Editing a minibinder against a Thermosulfurimonas protein

The starting design is a 66-residue minibinder that lays one strand alongside a strand of its target, with a loop and a helix resting nearby. The target is a PD-(D/E)XK endonuclease-like domain-containing protein from Thermosulfurimonas, possibly just one domain of it. All structures and binding effects here are model predictions, and experiments might show otherwise.

Target sequence: MRVRIFQQRRALKVLGEMDRERVLGEMAHLALYFLPAFSGVREEVEEAVRRALALYPEPLTERETYFRELTEILFSALSLPAARPFFSPGLRDLREHPFVTVGENGPEGHRPDRIVFLPEGPVVLEYKLSGPSTEHEKQVREYLRGLSAIWGSPVRGYLFYLRPPELREVPL

Starting binder: MRSVEEFLRLVEERARKTGDEELLRIVENGEEFQFAISDKNLVVLPPPEFDDIEALKRAVEYVASQ

Backbone model:
């Protein structure tokens, strides 16, 4: 009995920790989906985070802790000088907008986090709460290939790491 | 498959045979979709208000199989 309870408790703790990081990442993406622009005002981020928390489809505990943590993560990331041009007020964008390609293994769905239409051309932004990995660049390159084919011109792409803040251009 | 018109024709054919109403929505709004079609490549970008990626994948899968 003690061993089974202890094993259950350890398993639930590990799953809870992994689940919290998954939820945090999903909420960060959802908050950025609700963020039309960023002019440097913290309240813009707070409003987006509040909306993300209200609309998150799974039950949440510790909502105030999530609110404070997400707001700090996103405000710090959005305050990165290199990121500011992509969130300027008045830019046209597409958020969570899907497209489909045919690969060697059949149809593949893509859902870039953000496409921003700058005067110099479209830019893909893909957000990551986790640390860098080679799979992140592969994902973005797939976006760039498909969108460049649609628009007949080069599309630039960036990985936007949120914690700690870093913006990395992905070459095509 | 060689053209947007052929893509939409095949999707409509599939939709009517299977009763797949979501595929018909793709056909009905086909002018708002953007395509890259070549011997090697099929890319389909829906309009901003379209959100049914699974229907789009079914359409693309069928057309690619023809």
């Amino acid at each position: 009995m003690r061993v089974r309870i202890f094993q259950q408790r350890r398993a639930l703790k590990v799953l809870g920790e992994m689940d919290r990081e998954r939820v945090l990442g999903e909420m960060a993406h959802l908050a950025l989906y609700f963020l039309p622009a960023f002019s440097g005002v913290r309240e813009e981020v707070e409003e987006a985070v509040r909306r993300a928390l209200a609309l998150y489809p799974e039950p949440l505990t510790e909502r105030e802790t999530y609110f404070r943590e997400l707001t700090e993560i996103l405000f710090s990331a959005l305050s990165l000088p290199a990121a500011r041009p992509f969130f300027s007020p008045g830019l046209r964008d597409l958020r969570e907008h899907p497209f489909v390609t045919v690969g060697e293994n059949g149809p593949e769905g893509h859902r870039p986090d953000r496409i921003v239409f700058l005067p110099e051309g479209p830019v893909v932004l893909e957000y990551k709460l986790s640390g860098p990995s080679t799979e992140h660049e592969k994902q973005v390159r797939e976006y760039l290939r498909g969108l460049s084919a649609i628009w007949g011109s080069p599309v630039r792409g960036y990985l936007f790491y949120l914690r700690p803040p870093e913006l990395r251009e992905v070459p095509l | 498959m060689r053209s947007v018109e052929e893509f939409l024709r095949l999707v409509e054919e599939r939709a009517r045979k299977t009763g797949d109403e979501e595929l018909l929505r793709i056909v009905e709004n086909g002018e708002e979709f953007q395509f890259a079609i070549s011997d090697k490549n099929l890319v389909v970008l829906p309009p901003p208000e379209f959100d049914d990626i699974e229907a789009l994948k079914r359409a693309v899968e069928y057309v690619a199989s023809q």

Below, residues numbered up to 66 are the binder's, and higher numbers are the target's. The binder's second strand makes backbone hydrogen bonds from Leu42 to Val102 and from Val44 to Val100. Its Val43 and Leu45 reach toward a target helix carrying Ile150 and Trp151, as do Gln34 and Ala36 from the first strand. A proline-rich loop passes the target's His97, and the binder's third helix covers Val100 and Val102. Each mutant is compared with the working design, the best so far, which is initially this one.

We begin with L45A+P48I. The binder's Leu45 lies against the target's His97, Phe99, Ile150 and Trp151, and Pro48 against Leu94. Once these edits are introduced, the predicted interaction weakens sharply. Ile48 keeps Leu94 and adds His97, but Ala45 loses Trp151 and only grazes its other neighbors. A methyl group probably cannot fill the hydrophobic space that leucine occupied, though the loop edit may also contribute.

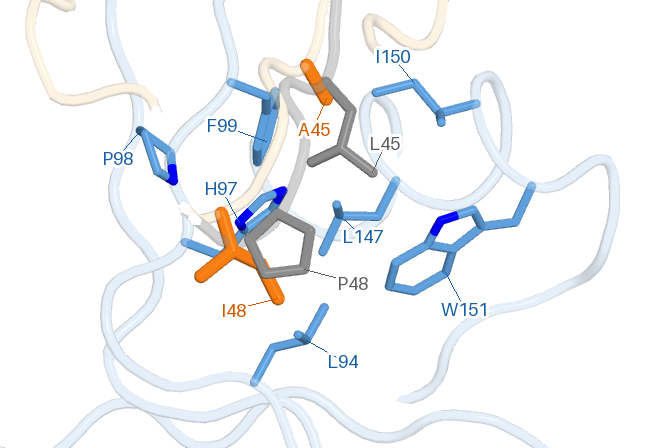
L45A+P48I near the target's Leu94, Phe99 and Trp151, with old side chains gray, new ones orange and target residues blue. Throughout, dashed lines are the polar contacts of just the one model drawn; the discussion ignores those that don't recur across predictions.

In P46V+E61R, the outgoing Pro46 rests on Pro98 and Phe99 and hydrogen-bonds through its backbone to His97, while Glu61 touches Pro107. This mutant is predicted to bind far less tightly than the working design. It has no reliable placement on the target, so its contacts cannot be read. Proline restricts the backbone, and losing that restraint may unsettle the loop.

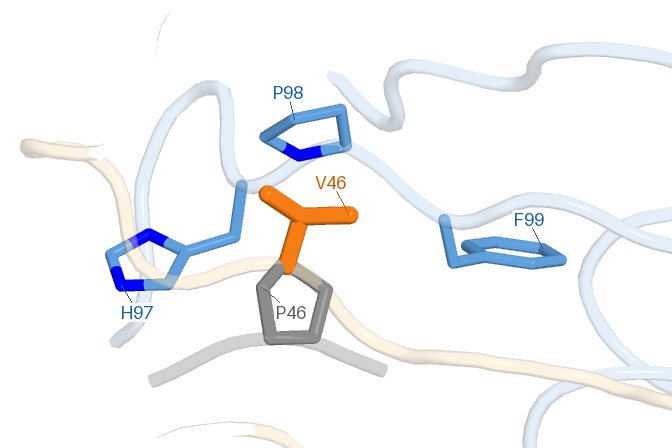
P46V with the target's His97, Pro98 and Phe99.

Q34V+I53L replaces Gln34, which touches Ile150 and hydrogen-bonds to Trp151, and Ile53, which meets Pro98, Val100 and Gly109. Predicted binding, given these edits, drops steeply. Val34 keeps Ile150 but cannot make the side-chain hydrogen bond, and Leu53 keeps Pro98 and Gly109 but leaves Val100. These modest changes do not readily explain so large a fall.

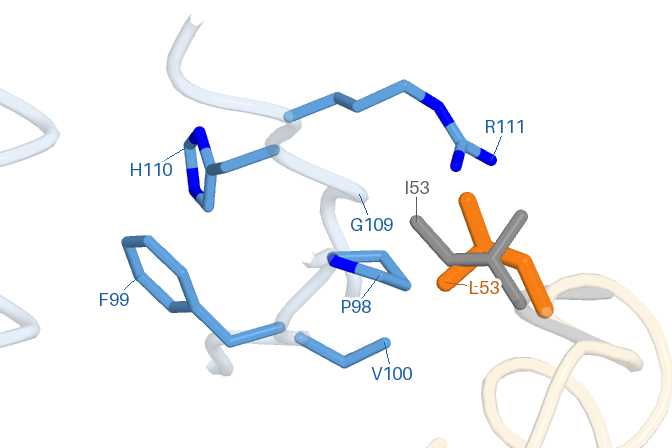
I53L with the target's Pro98, Val100 and Gly109.

Q34W+I53Q revisits the same residues, Gln34 beside the target helix and Ile53 over Pro98, Val100 and Gly109. In this model, the pair appears to leave the binder worse at binding. Trp34 lies against Ile150 and Trp151 without the hydrogen bond. Gln53 leaves Val100 but bonds to the backbone of Phe99 and His110. New hydrogen bonds need not be a net gain, since polar groups must shed water to form them.

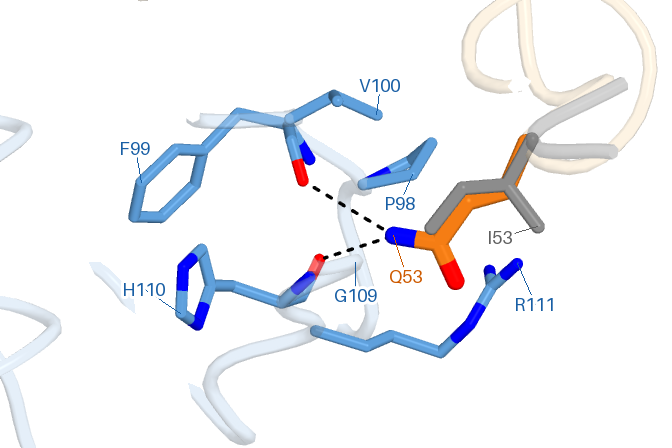
I53Q with the target's Pro98, Phe99 and His110.

I53L+E61K pairs leucine in place of Ile53 with a charge reversal at Glu61, the neighbor of the target's Pro107. With these edits, the modelled association seems to improve, and this mutant becomes the working design. Leu53 touches Pro98, Gly109 and now Arg111, while Lys61 stays on Pro107. Leucine may fit this surface better, but it also appeared in a poor mutant, so neither edit can take sole credit.

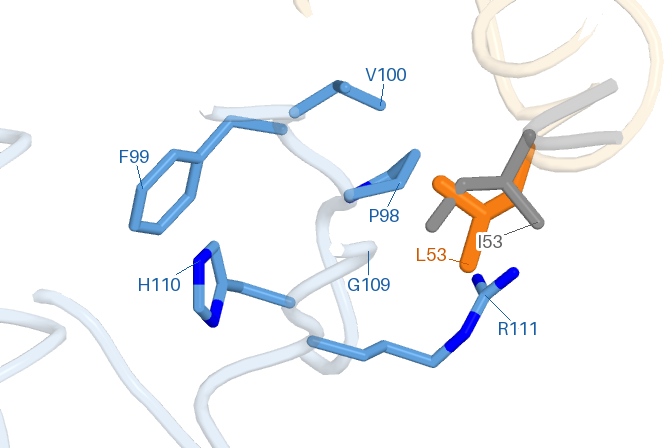
I53L with the target's Pro98, Gly109 and Arg111.

A36G+L53I removes the methyl group that Ala36 sets against Ala149 and Ile150, and reverts Leu53, currently on Pro98, Gly109 and Arg111. Relative to the working design, predicted binding deteriorates. Gly36 scarcely reaches the target helix, and Ile53 trades Gly109 and Arg111 for Val100. Glycine may cost both packing and strand stability, or the reversion may undo a better fit.

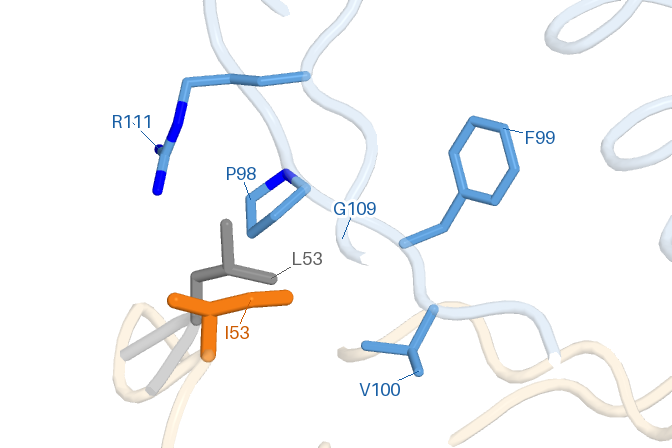
L53I with the target's Pro98, Val100 and Arg111.

N41W+L42S changes Asn41, which has no lasting target contact, and Leu42, which meets Val102 through both backbone and side chain. Once the pair is introduced, the computed interaction weakens greatly. Trp41 reaches Thr101, Arg145, Gly146 and Ala149, while Ser42 retains only the backbone bond. The Pro47 backbone also loses a hydrogen bond to His97. The added surface may not compensate for uncovering Val102.

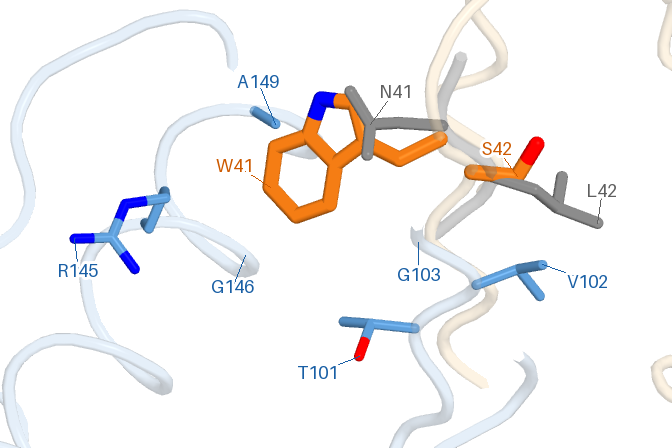
N41W+L42S with the target's Thr101, Val102 and Ala149.

F35V+L56W alters Phe35, which just brushes Ile150, and Leu56, which sits on Phe99 and Val100. The mutant is expected to bind much less tightly than the working design. Val35 makes no stable contact, Trp56 hardly reaches Val100, and the binder's Leu45 loses Trp151. Tryptophan may be too bulky here, and shrinking Phe35 could disturb the binder's own packing.

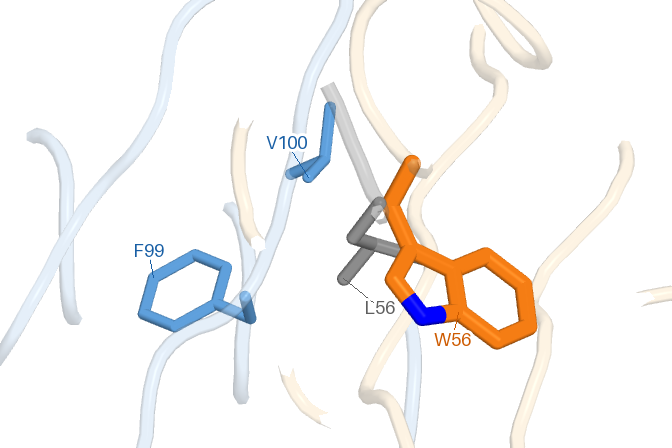
L56W with the target's Phe99 and Val100.

Q34I+F35H edits adjacent residues: Gln34, on Ile150 and bonded to Trp151, and Phe35, at the fringe of Ile150. Computed binding, given this pair, drops a long way. The model cannot settle on a binding arrangement, so contacts offer no explanation. Since Phe35 touches so little of the target, any harm from the more polar histidine might act through the binder's fold.

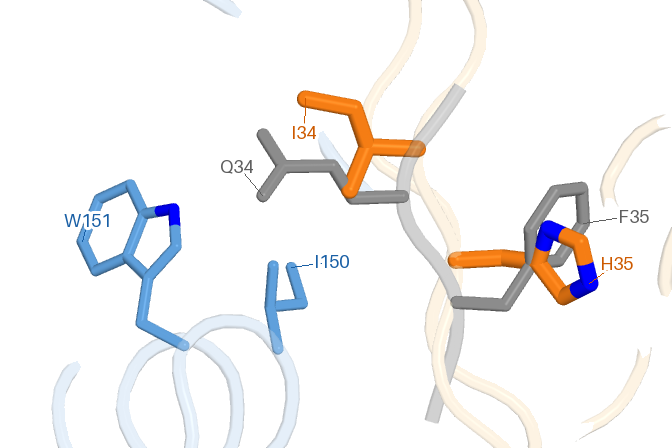
Q34I+F35H with the target's Ile150 and Trp151.

V43A+K61E trims Val43, which touches Phe99, Thr101, Gly146 and Ile150, and restores glutamate beside Pro107. In this model, the edits appear to leave the binder better at binding, and both enter the working design. Ala43 touches only Thr101 and Ile150, and Glu61 keeps Pro107. A smaller side chain may let the strand seat more comfortably. Position 61 has now changed in both directions in improved mutants, so no charge preference is evident.

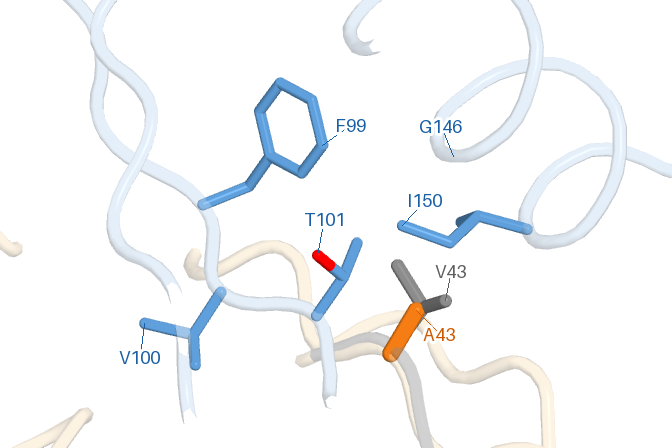
V43A with the target's Phe99, Thr101, Gly146 and Ile150.

F35I+L42T puts beta-branched residues in place of Phe35, lightly touching Ile150, and Leu42, paired with Val102. With these edits, the predicted association seems to deteriorate badly. Thr42 preserves both kinds of contact with Val102, and Ile35 has no persistent partner. Elsewhere, Leu45 loses Trp151 and Pro47 its bond to His97. Both earlier Phe35 replacements also fared poorly, suggesting a structural role, though none was tested alone.

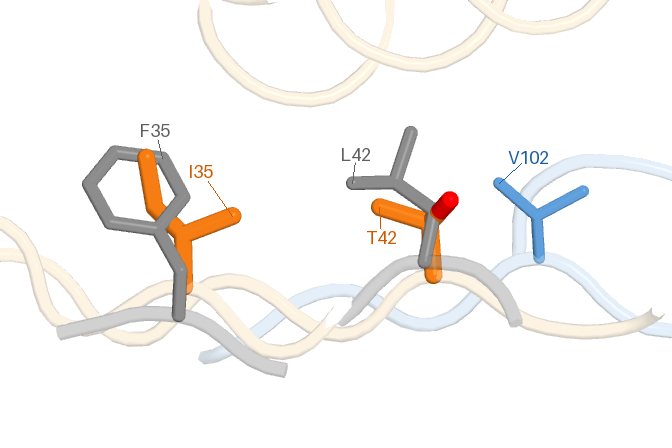
L42T+F35I with the target's Val102.

A36L+L45T enlarges Ala36, against Ala149 and Ile150, and shrinks Leu45, amid His97, Phe99, Ile150 and Trp151. Against the working design, modelled binding declines. Leu36 keeps the same partners, whereas Thr45 retains only Phe99 and Ile150. As with alanine, a shorter residue at 45 fails to reach Trp151, which suggests that this site needs leucine's length.

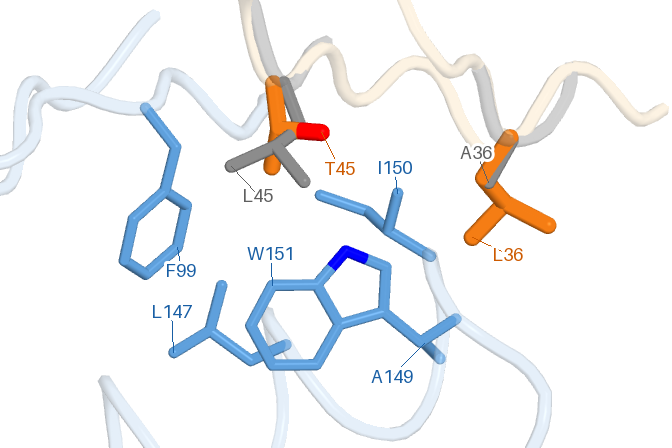
L45T+A36L with the target's Phe99, Ile150 and Trp151, the old binder laid onto the new pose.

Q34V+K57M changes Gln34, by now only skimming Ile150 and Trp151, and Lys57, which rests on Val100. Once these edits are introduced, the predicted interaction persists essentially unaltered, and the working design is kept. Val34 contacts Ile150, and Met57 spans Val100, Pro107 and Glu108, with no evident benefit. Q34V was part of a large loss earlier, so its effect may depend on the surrounding sequence.

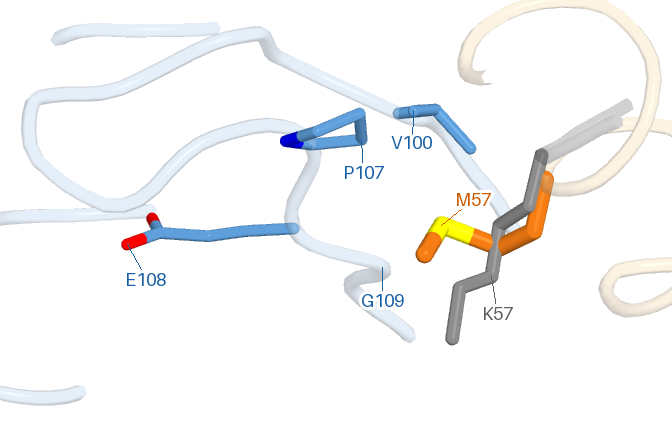
K57M with the target's Val100, Pro107 and Glu108.

P46L+K57R replaces Pro46, bonded to His97 and lying on Pro98 and Phe99, along with Lys57 on Val100. The prediction is for far weaker binding than the working design shows. No trustworthy pose emerges, as happened with valine at 46. Lysine to arginine is the milder change, so the lost proline is the likelier cause.

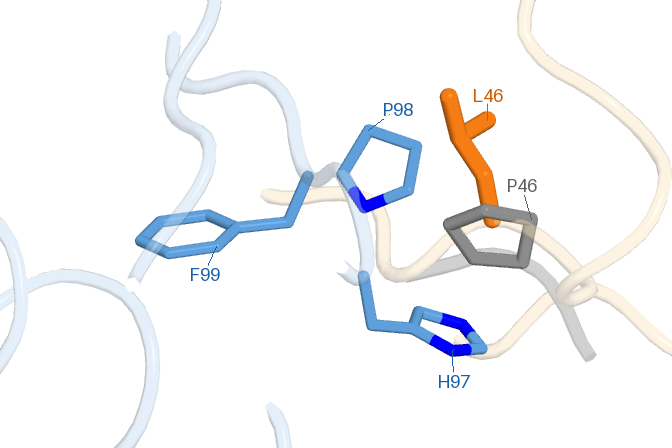
P46L with the target's His97, Pro98 and Phe99.

P48V+L53K removes Pro48 from beside Leu94, and Leu53 from Pro98 and Gly109. Expected binding, given these edits, drops severely. The mutant's position on the target is uncertain. Valine may loosen the loop, while lysine would bring a positive charge onto a largely nonpolar patch near the target's Arg111.

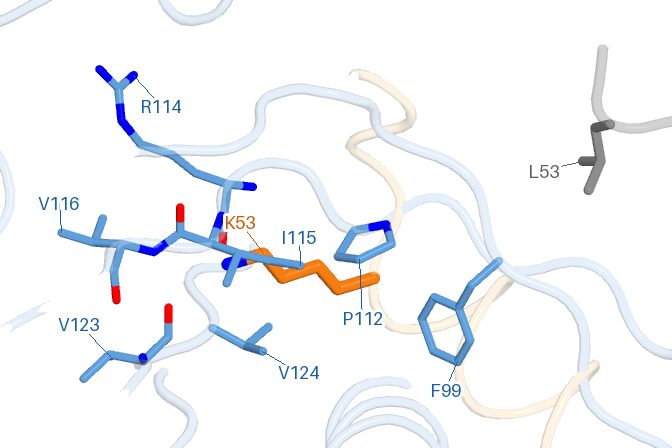
L53K, with the mutant laid onto the earlier design's pose, and target residues including Phe99, Pro112 and Arg114.

E54D+A64L shortens Glu54, which has no regular target contact, and enlarges Ala64, which barely reaches Val102. In this model, the pair appears to make the binder better at binding, and both edits join the working design. Asp54 remains out of contact, while Leu64 settles against Val102 and Pro107. Extra hydrophobic coverage is the natural explanation, although an indirect effect of Asp54 cannot be excluded.

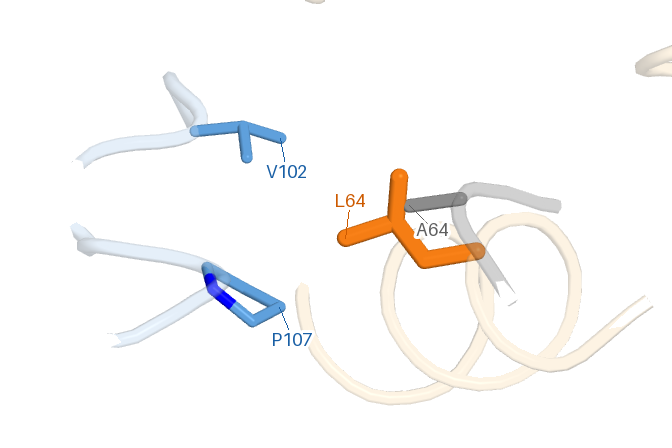
A64L with the target's Val102 and Pro107.

L53E+L56Y replaces two leucines of the binder's helix, Leu53 on Pro98 and Gly109, and Leu56 on Phe99 and Val100. With these edits, the computed association seems to worsen greatly. The model gives no dependable arrangement. The result echoes lysine at 53 and tryptophan at 56, suggesting that this face tolerates charge or aromatic bulk poorly.

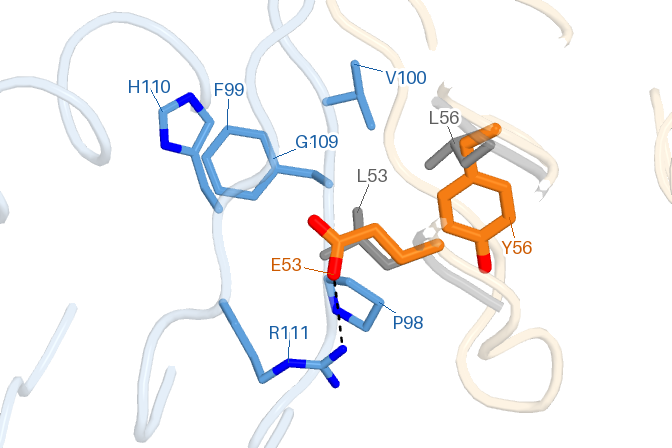
L53E+L56Y with the target's Pro98, Phe99, Val100 and Gly109.

L42T+V44R edits the residues whose backbones pair with the target strand, Leu42 at Val102 and Val44 at Val100. Relative to the working design, predicted binding deteriorates drastically. The complex is too uncertain for its contacts to be interpreted. Backbone bonds need no particular side chain, but a long, charged arginine may be hard to accommodate here, and every mutant lacking Leu42 has fared poorly.

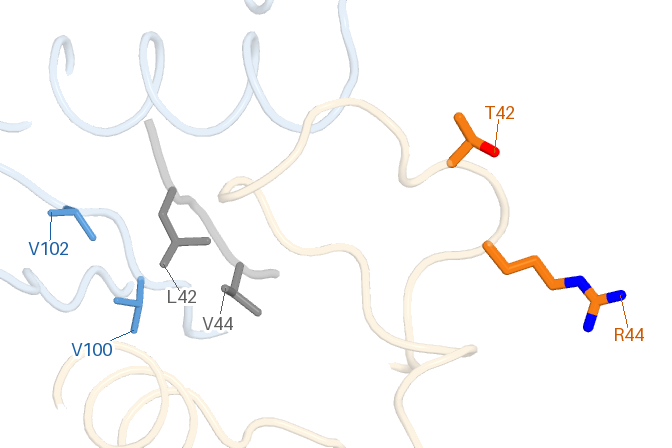
L42T+V44R with the target's Val100 and Val102, the mutant laid onto the earlier design's pose.

P46I+E61Y changes Pro46, beside His97, Pro98 and Phe99, and Glu61, now only brushing Pro107. Once they are introduced, the modelled interaction weakens substantially. Tyr61 lies on Pro107, and Ile46 keeps Pro98 and the His97 bond but loses Phe99. Pro47 also loses its bond to His97, and Pro48 leaves Leu94. This rearrangement fits the idea that Pro46 holds the loop in shape.

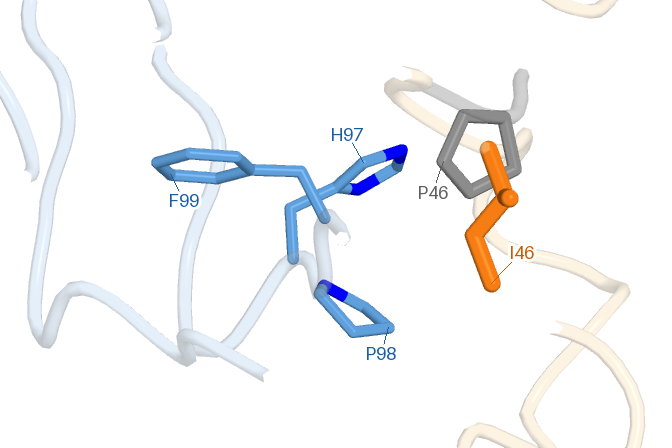
P46I with the target's His97, Pro98 and Phe99.

The best design overall carries V43A+I53L+E54D+A64L, with position 61 back at its original glutamate. It is predicted to bind far better than the starting design, and its modelled interface is a confident one.

Final binder: MRSVEEFLRLVEERARKTGDEELLRIVENGEEFQFAISDKNLAVLPPPEFDDLDALKRAVEYVLSQ

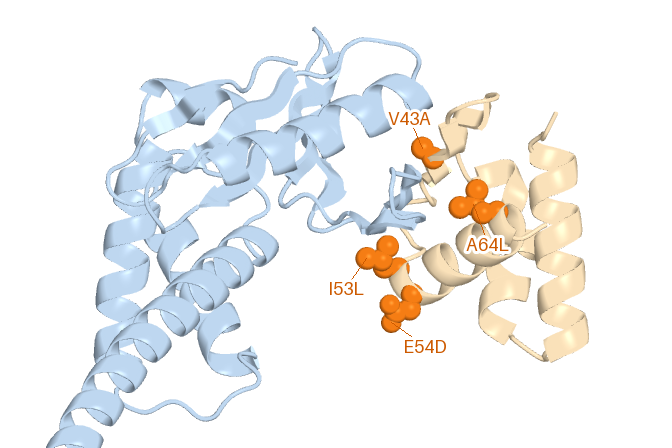
The final complex, with the target pale blue, the binder pale orange and side chains that differ from the start as orange spheres.

The predictions favor a binder that pairs a strand with the target's Val100 and Val102 and surrounds it with well-fitted nonpolar side chains. Because edits came in pairs, each preference is an inference. On that strand, they favor Leu42 and Val44, a small alanine at 43, and a leucine at 45 that reaches Phe99, Ile150 and Trp151. Nearby, Ala36 suits the target's Ala149 and Ile150, and Phe35 seems worth keeping despite its slight contact. The loop does best with prolines at 46 and 48, alongside the target's His97, Pro98 and Leu94.

On the binder's helix, the favored pattern is leucine at 53, 56 and 64, which together with Val60 covers the target from Pro98 to Val102, plus Pro107 and Gly109. Positions 57 and 61 show no clear preference. The predictions argue against replacing the loop prolines, shortening Leu42 or Leu45, placing charge at 44 or 53, and putting large aromatics at 56. They also give no reason to pursue added contacts at the expense of fit.